A glutamate on a helix is the most distinctive residue of this site on the chemotaxis phosphatase CheX-like domain-containing protein from Eubacteriales. Nearby lie a leucine-rich patch, a second acidic region and a stretch of strand and proline-containing loop. The binder is a helical miniprotein of 66 residues that meets the site mainly through its first and third helices. All structures and binding effects described here are computed, and none is measured.

Target sequence: MNNKYINGFIQAIATVFESFSGRRINCRQVNCISKNNCANDILVMIGLIGDVNGSFYMSMNAEIGQQLASELLGGIEINEVDELVASAVSELCNMIIGNACSAISSDSVHVDITPPTVMLGEQAEYNDENTFYNIPVELEQLGIIDFDLNLKTA

Starting binder sequence: MREALERFRGYLEARIRQHFDYSFRELRKFGVRTPAEAERILTGDVNYVYLLKAYDEVERMLEAMN

Predicted starting complex, target first:
């Protein structure tokens, strides 16, 4: 880990998933990437604006999204990626961002967030020419969720 | 199940409010002056509509449990 903000995000991811679903997580090798396209079924983006500017992306396949949404809704069976899945994964992304920003924030550091933007299916693509830290996170018995983070101090 | 749905409904209410407040702030830069004008524009925002649809569905689920 080469950036104190990245460690804060990794800690936030762990806290949210362990607290929310009781799943242990394994953060794999963090990579530096340039993203042109995304092939995942579900993509969530939150923008950060303020003393720290940037973009936070969370992406996963449909099966992972459906399972997480089912868990958030108390075990309701979910058989397709729909508005419940979109809203649930967006809320998880919000929980992670809120936790990460709380861990980083101080009296001298203020960050605002945008509403989440969800992109589904073949529409789940973006072309962002910034460099990102890719944080692949393995969720116990469920699979891998990709987090991509670009942060710049203002 | 009921507790999870009630909690998720609370999350949806917060996210609908967050989305509206952010969008209205941005729309004011383009001359949109009232909440009613902003709401009309947001009916074309797919992510806002997803939140409203999810809220309605959760409300229906909770009503069915009474």
């Amino acid at each position: 880990m080469n950036n104190k903000y990245i460690n804060g995000f990794i800690q936030a991811i762990a806290t949210v998933f362990e607290s929310f679903s009781g799943r242990r997580i394994n953060c794999r090798q963090v990579n530096c990437i340039s993203k042109n396209n995304c092939a995942n079924d579900i993509l969530v983006m939150i923008g950060l604006i303020g003393d720290v500017n940037g973009s936070f992306y969370m992406s996963m396949n449909a099966e992972i999204g459906q399972q997480l949404a089912s868990e958030l809704l108390g075990g309701i069976e979910i058989n397709e990626v729909d508005e419940l899945v979109a809203s649930a994964v967006s809320e998880l992304c919000n929980m992670i961002i809120g936790n990460a920003c709380s861990a980083i924030s101080s009296d001298s550091v203020h960050v605002d967030i945008t509403p989440p933007t969800v992109m589904l299916g073949e529409q789940a693509e973006y072309n962002d020419e910034n460099t990102f830290y890719n944080i692949p996170v393995e969720l116990e018995q469920l699979g891998i969720i990709d987090f991509d983070l670009n942060l710049k101090t203002a | 199940m009921r507790e999870a749905l009630e909690r998720f409904r609370g999350y949806l209410e917060a996210r609908i409010r967050q989305h509206f407040d952010y969008s209205f702030r941005e729309l004011r830069k383009f001359g949109v002056r009232t909440p009613a004008e902003a709401e009309r524009i947001l009916t074309g925002d797919v992510n806002y509509v997803y939140l409203l649809k999810a809220y309605d569905e959760v409300e229906r689920m909770l009503e069915a449990m009474n």

Each candidate is built from the parent, the best design at that point, and is compared with it.

The first candidate carries A4L in helix 1, where the binder's Ala4 rests against target Leu73. The predicted outcome is a large decline in binding. No reliable bound structure emerges, possibly because the space beside Leu73 accommodates a methyl group but not a branched leucine.

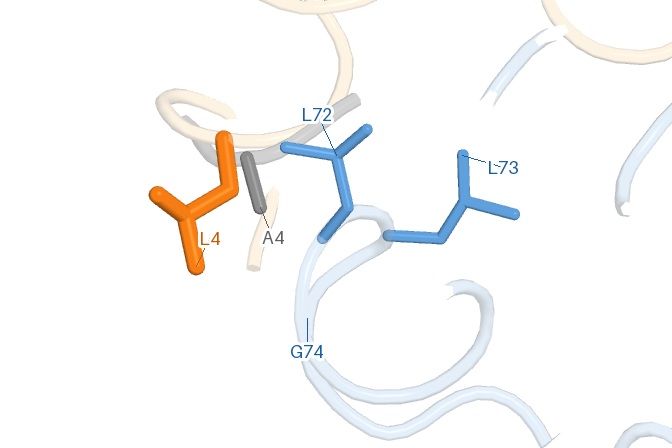
A4L beside target Leu72, Leu73 and Gly74, with the old side chain gray, the new one orange and target residues blue. Dashes in these pictures mark polar contacts in a single prediction; some don't hold up in repeat predictions, and the text doesn't count them.

Consider H19P together with K53L. The binder's His19 lies against target Pro115, and its Lys53 against target Glu83. Relative to the parent, predicted affinity is lowered, and the binder's placement becomes uncertain. Proline may disrupt helix 1, and leucine removes a positive charge beside an acid, but the two effects cannot be separated.

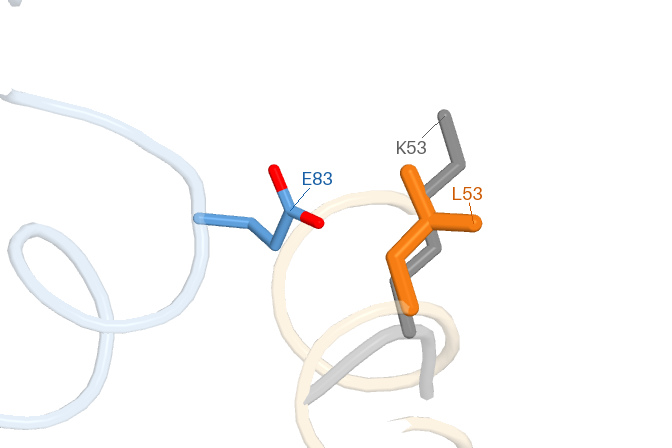
K53L with target Glu83.

Next is Y50R in helix 3, where the tyrosine contacts target Glu83, Ala86 and Leu120. It is predicted to help binding. Arginine gives up Ala86, keeps Glu83 and Leu120, and hydrogen-bonds to the backbone of target Val118, while the binder's Arg15 packs against target Glu91. A long, flexible donor probably suits this spot because it can reach the strand backbone while placing positive charge near an acid. Y50R is carried forward.

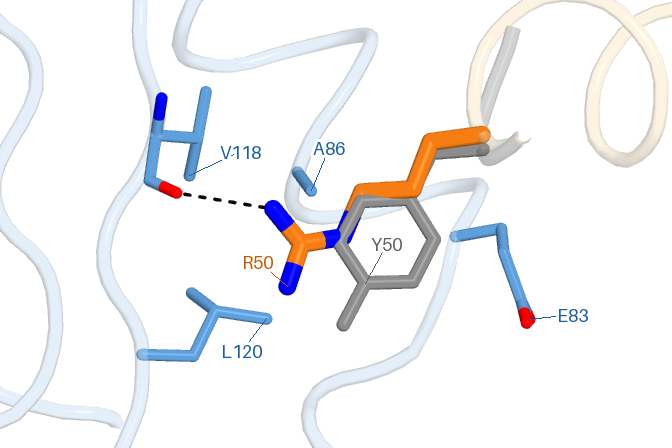
Y50R with target Glu83, Ala86, Val118 and Leu120.

Y22W enlarges a helix 1 ring that sits on target Thr114 and Pro115. In this variant, modelled recognition of the target is much poorer than in the parent. The prediction settles on no dependable arrangement, so there are no new contacts to explain the loss.

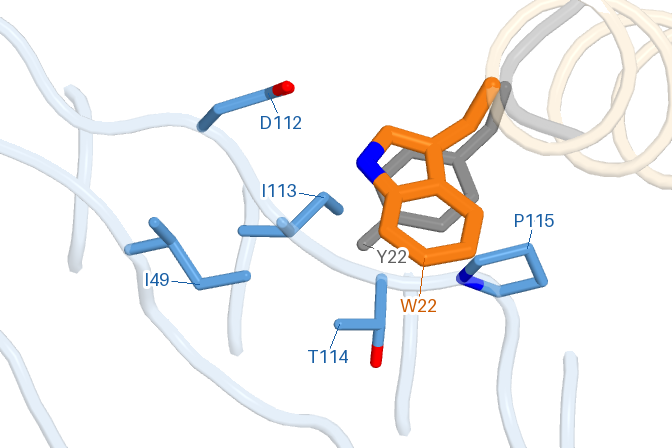
Y22W with target Ile49 and Asp112 through Pro115.

Y11M replaces a tyrosine that contacts target Glu91 and Met95. According to the prediction, the variant binds about as well as the parent. Methionine keeps Glu91 and trades Met95 for target Phe20, which suggests that a flexible nonpolar chain can stand in for the ring. The parent retains its tyrosine.

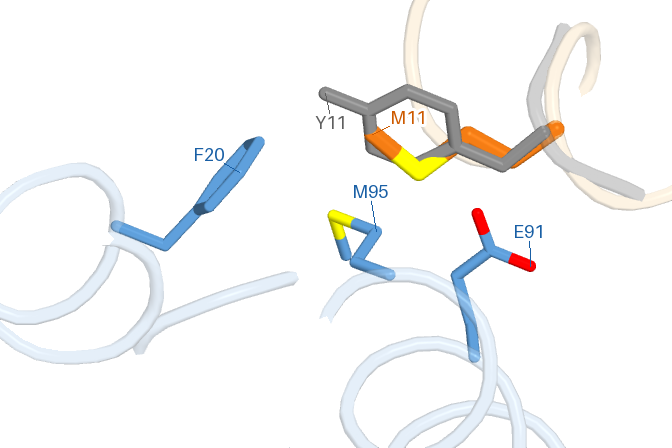
Y11M with target Phe20, Glu91 and Met95.

Two edits are then made together, Y11F and N47D. The binder's Tyr11 again starts against target Glu91 and Met95, while its Asn47, in helix 3, contacts target Thr117 and hydrogen-bonds to the Val118 backbone. The computed outcome is an improvement. Phenylalanine keeps only Glu91 in this model, and aspartate preserves the asparagine's contacts. These contacts do not explain the gain, and neither edit can be credited alone. Both enter the parent.

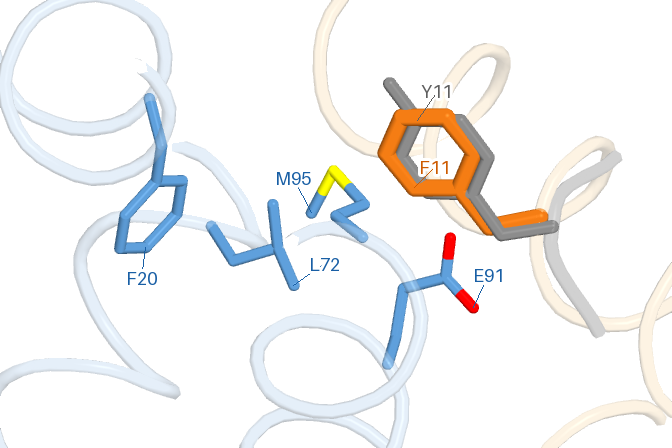
Y11F with target Phe20, Leu72, Glu91 and Met95.

Consider R15Q, at a helix 1 arginine that forms a salt bridge with target Glu91 and packs against Glu91 and Asn94. Predicted affinity is sharply lowered, and no credible complex is obtained. Glutamine is polar but shorter and neutral, so the likely cause is loss of the charge pair.

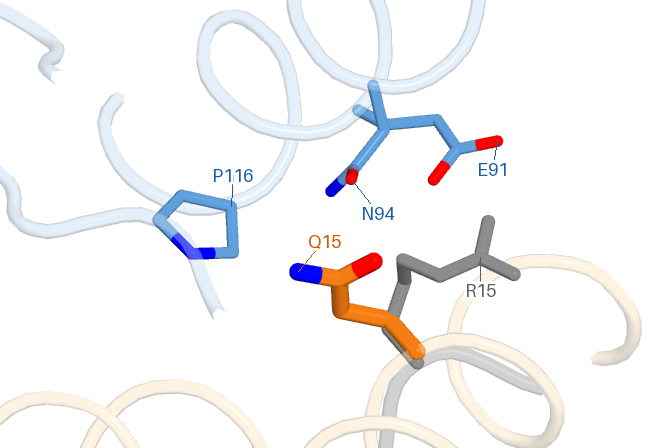
R15Q with target Glu91, Asn94 and Pro116.

D47V alters the aspartate that touches target Thr117 and bonds to the Val118 backbone. It is expected to hurt binding badly, and the binder's position is left unresolved. Valine's side chain cannot form hydrogen bonds, which probably makes it a poor partner for exposed strand backbone.

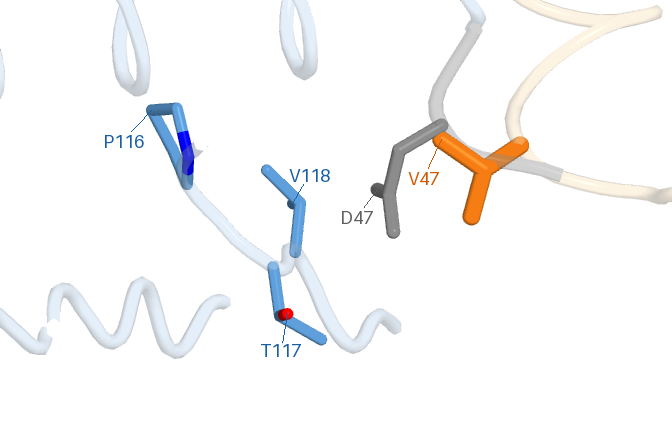
D47V with target Pro116, Thr117 and Val118.

E57V replaces a helix 3 glutamate that leans on target Leu84. Predicted recognition is far poorer than in the parent, with no trustworthy binding geometry. Although a nonpolar residue might seem to suit a leucine neighbor, valine is short, favors helices less, and offers nothing to the adjacent target acids.

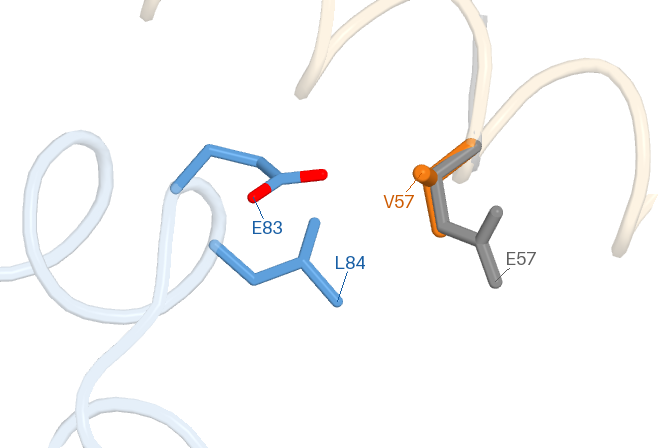
E57V with target Glu83 and Leu84.

R15N returns to the arginine paired with target Glu91 and resting on Asn94. According to the prediction, this variant binds much worse than the parent. Asparagine hydrogen-bonds to both residues, but the salt bridge is gone, as is the one between the binder's Arg25 and target Asp112. As with glutamine, a neutral amide appears unable to replace arginine's charge and reach.

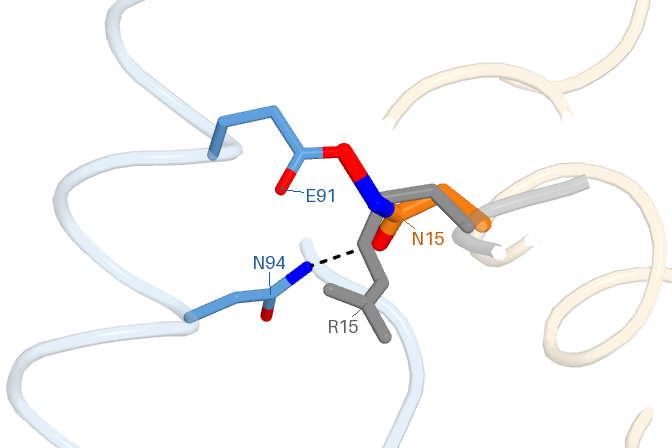
R15N with target Glu91 and Asn94.

Y22W is now applied to the parent containing Phe11 and Asp47, where the tyrosine still sits on target Thr114 and Pro115. The predicted outcome is essentially no change. Tryptophan keeps those contacts and extends to target Ile49, Asp112 and Ile113, and the binder's Ala54 gains contact with target Leu84. The wider footprint brings no evident benefit, so Tyr22 stays. The contrast with the earlier Y22W result may reflect the different parent or uncertainty in the prediction.

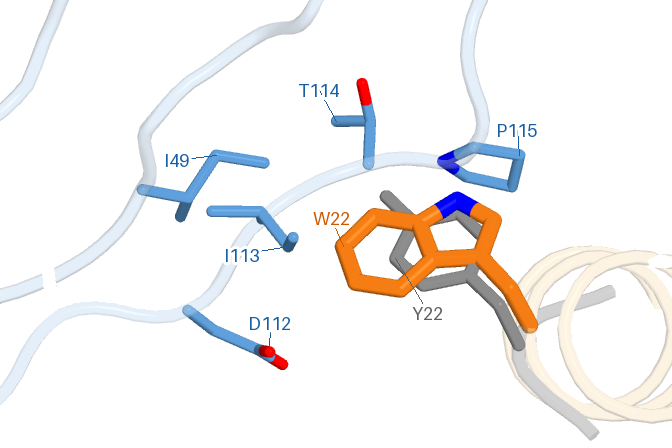
Y22W with target Ile49, Asp112, Ile113, Thr114 and Pro115.

Consider L5M, at a helix 1 leucine that rests on target Leu73. Modelled affinity falls steeply, and the binder cannot be placed with confidence. Methionine is also nonpolar and similar in size, so leucine's branched shape may be what matters.

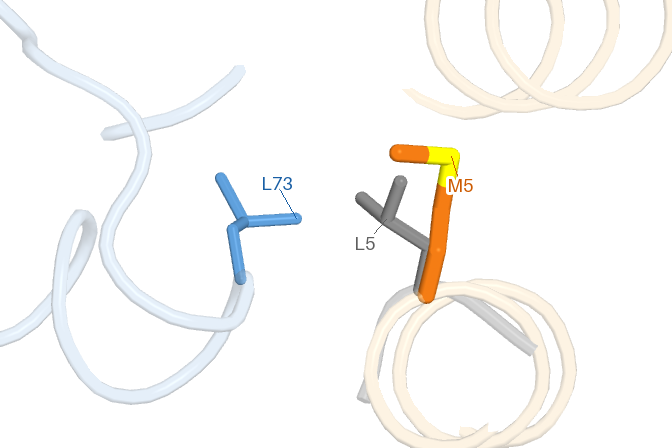
L5M with target Leu73.

L5W puts a much larger side chain at the same contact with target Leu73. It is predicted to hurt binding severely, again without a well-defined complex. The indole may crowd the patch, and together with the methionine result this suggests that hydrophobicity alone is insufficient.

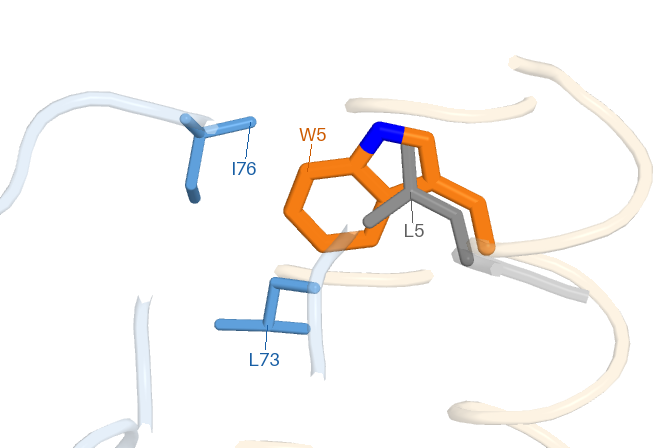
L5W with target Leu73 and Ile76.

F8Y adds a hydroxyl to a helix 1 ring nestled among target Leu72, Leu73, Ser87 and Ala88. Computed recognition is far poorer than in the parent. Tyrosine keeps all these contacts and adds hydrogen bonds to Ser87 and to the backbone of Ser87 and Ala88, so the contacts alone do not explain the decline. The new bonds may fail to repay the cost of burying a polar group in a snug pocket.

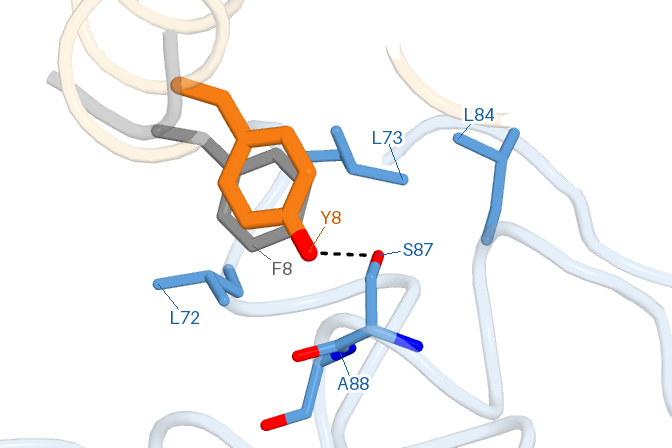
F8Y with target Leu72, Leu73, Leu84, Ser87 and Ala88.

L5P and F8L together change the leucine on target Leu73 and the phenylalanine among target Leu72, Leu73, Ser87 and Ala88. The variant is predicted to bind much worse than the parent and yields no convincing bound model. Proline could distort the helix and leucine could underfill the pocket, but neither edit is tested alone.

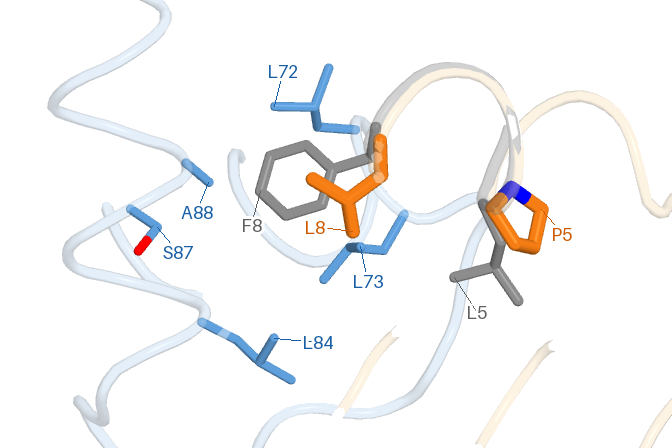
L5P and F8L with target Leu72, Leu73, Leu84, Ser87 and Ala88.

The next edit is E57R, which reverses the charge of the glutamate lying against target Leu84. The predicted outcome is an improvement in binding. Arginine keeps Leu84, packs along target Glu83 and forms salt bridges with target Asp82 and Glu83. It probably turns repulsion into attraction, while its long aliphatic stem still covers the leucine. E57R is carried forward.

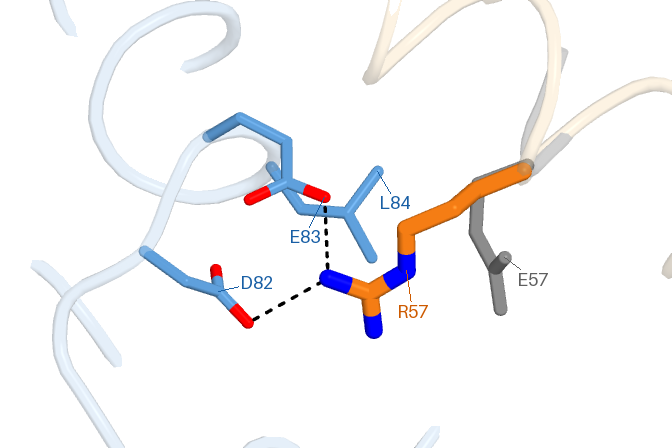
E57R with target Asp82, Glu83 and Leu84.

Consider R15P, again at the arginine that engages target Glu91 and Asn94. Relative to the parent, expected affinity is greatly lowered. Proline only grazes target Leu73, and the binder's Arg57 and Met61 stop packing against target Glu83 and Ile76, respectively. Loss of the salt bridge, perhaps compounded by a distorted helix, appears to shift the binder on the target.

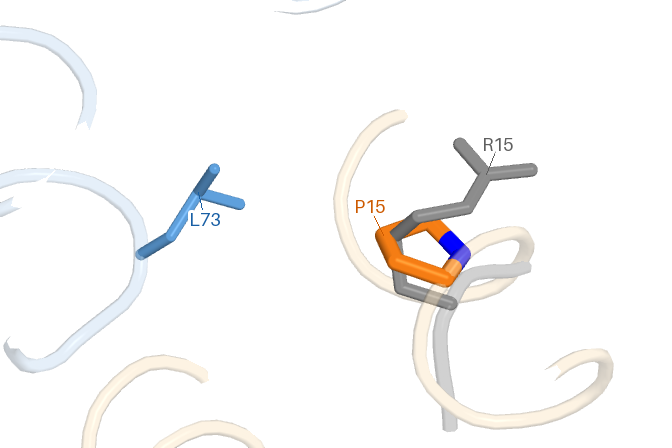
R15P with target Leu73.

R57Y replaces the arginine that pairs with target Asp82 and Glu83 and covers Leu84. It is predicted to hurt binding greatly. Tyrosine retains only Leu84, while the binder's Arg15 and Arg50 lose their packing against target Glu91 and Leu120, respectively. With the valine result, this suggests that a neutral side chain aimed at Leu84 leaves the acidic patch poorly matched.

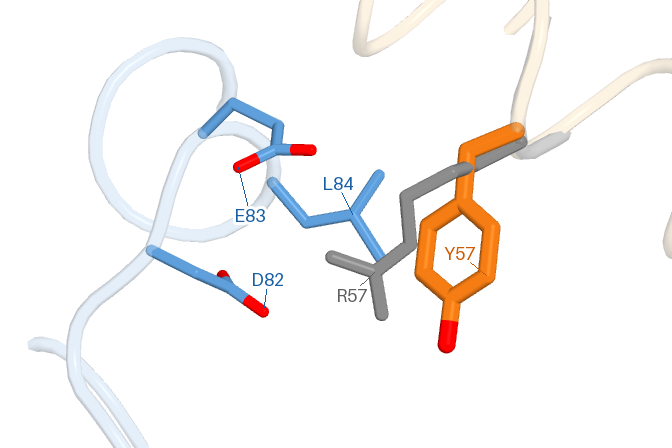
R57Y with target Asp82, Glu83 and Leu84.

D47V is applied to the parent containing Arg57, again removing the aspartate that meets target Thr117 and the Val118 backbone. Predicted recognition is poorer than in the parent. Valine makes only marginal contact with target Pro116 and Val118, and the backbone hydrogen bond disappears. The binder's Ala4 and Arg7 pick up target Leu73 and Phe20, respectively, while its His19 leaves target Pro115. Both valine results point to a need for a polar side chain here.

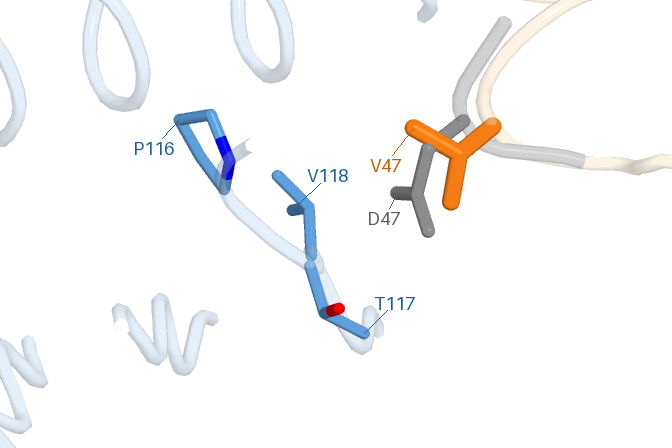
D47V with target Pro116, Thr117 and Val118.

The best design overall is the E57R candidate, which carries Y11F, N47D, Y50R and E57R. It is predicted to bind far better than the starting design, with a confidently modelled interface in which the binder's Phe11 contacts target Phe20, Glu91 and Met95.

Final binder sequence: MREALERFRGFLEARIRQHFDYSFRELRKFGVRTPAEAERILTGDVDYVRLLKAYDRVERMLEAMN

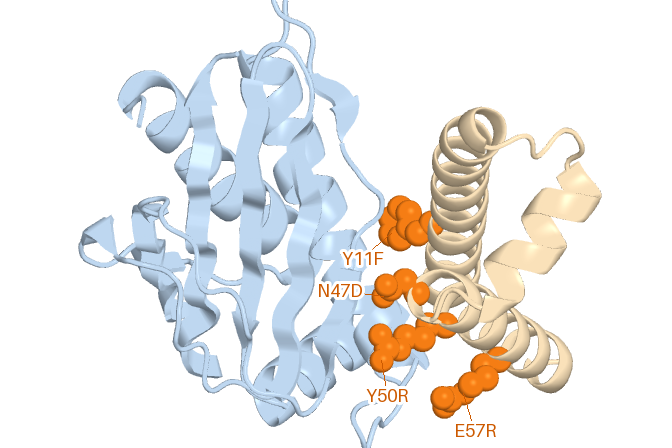
The final complex, with the target pale blue, the binder pale orange and side chains that differ from the start as orange spheres.

The predictions favor a binder that answers this target's acids with long, positive side chains. Binder Arg15 pairs with target Glu91, and binder Arg57 with target Asp82 and Glu83. Binder Arg50 lies along target Glu83 and reaches the Val118 backbone, which also favors a small hydrogen-bonding residue, aspartate or asparagine, at binder position 47.

On the nonpolar patch around target Leu72 and Leu73, the predictions favor a close fit, with alanine at binder position 4, leucine at 5 and phenylalanine at 8. Position 11 is more permissive, accepting tyrosine, methionine or phenylalanine. Position 22 is served by tyrosine against target Thr114 and Pro115, with no predicted gain from tryptophan. The changes to avoid are neutral residues at 15 and 57, valine at 47, added bulk or altered shape at 4 and 5, a hydroxyl at 8, and probably proline anywhere in helix 1. Extra contacts or hydrogen bonds do not by themselves raise predicted affinity.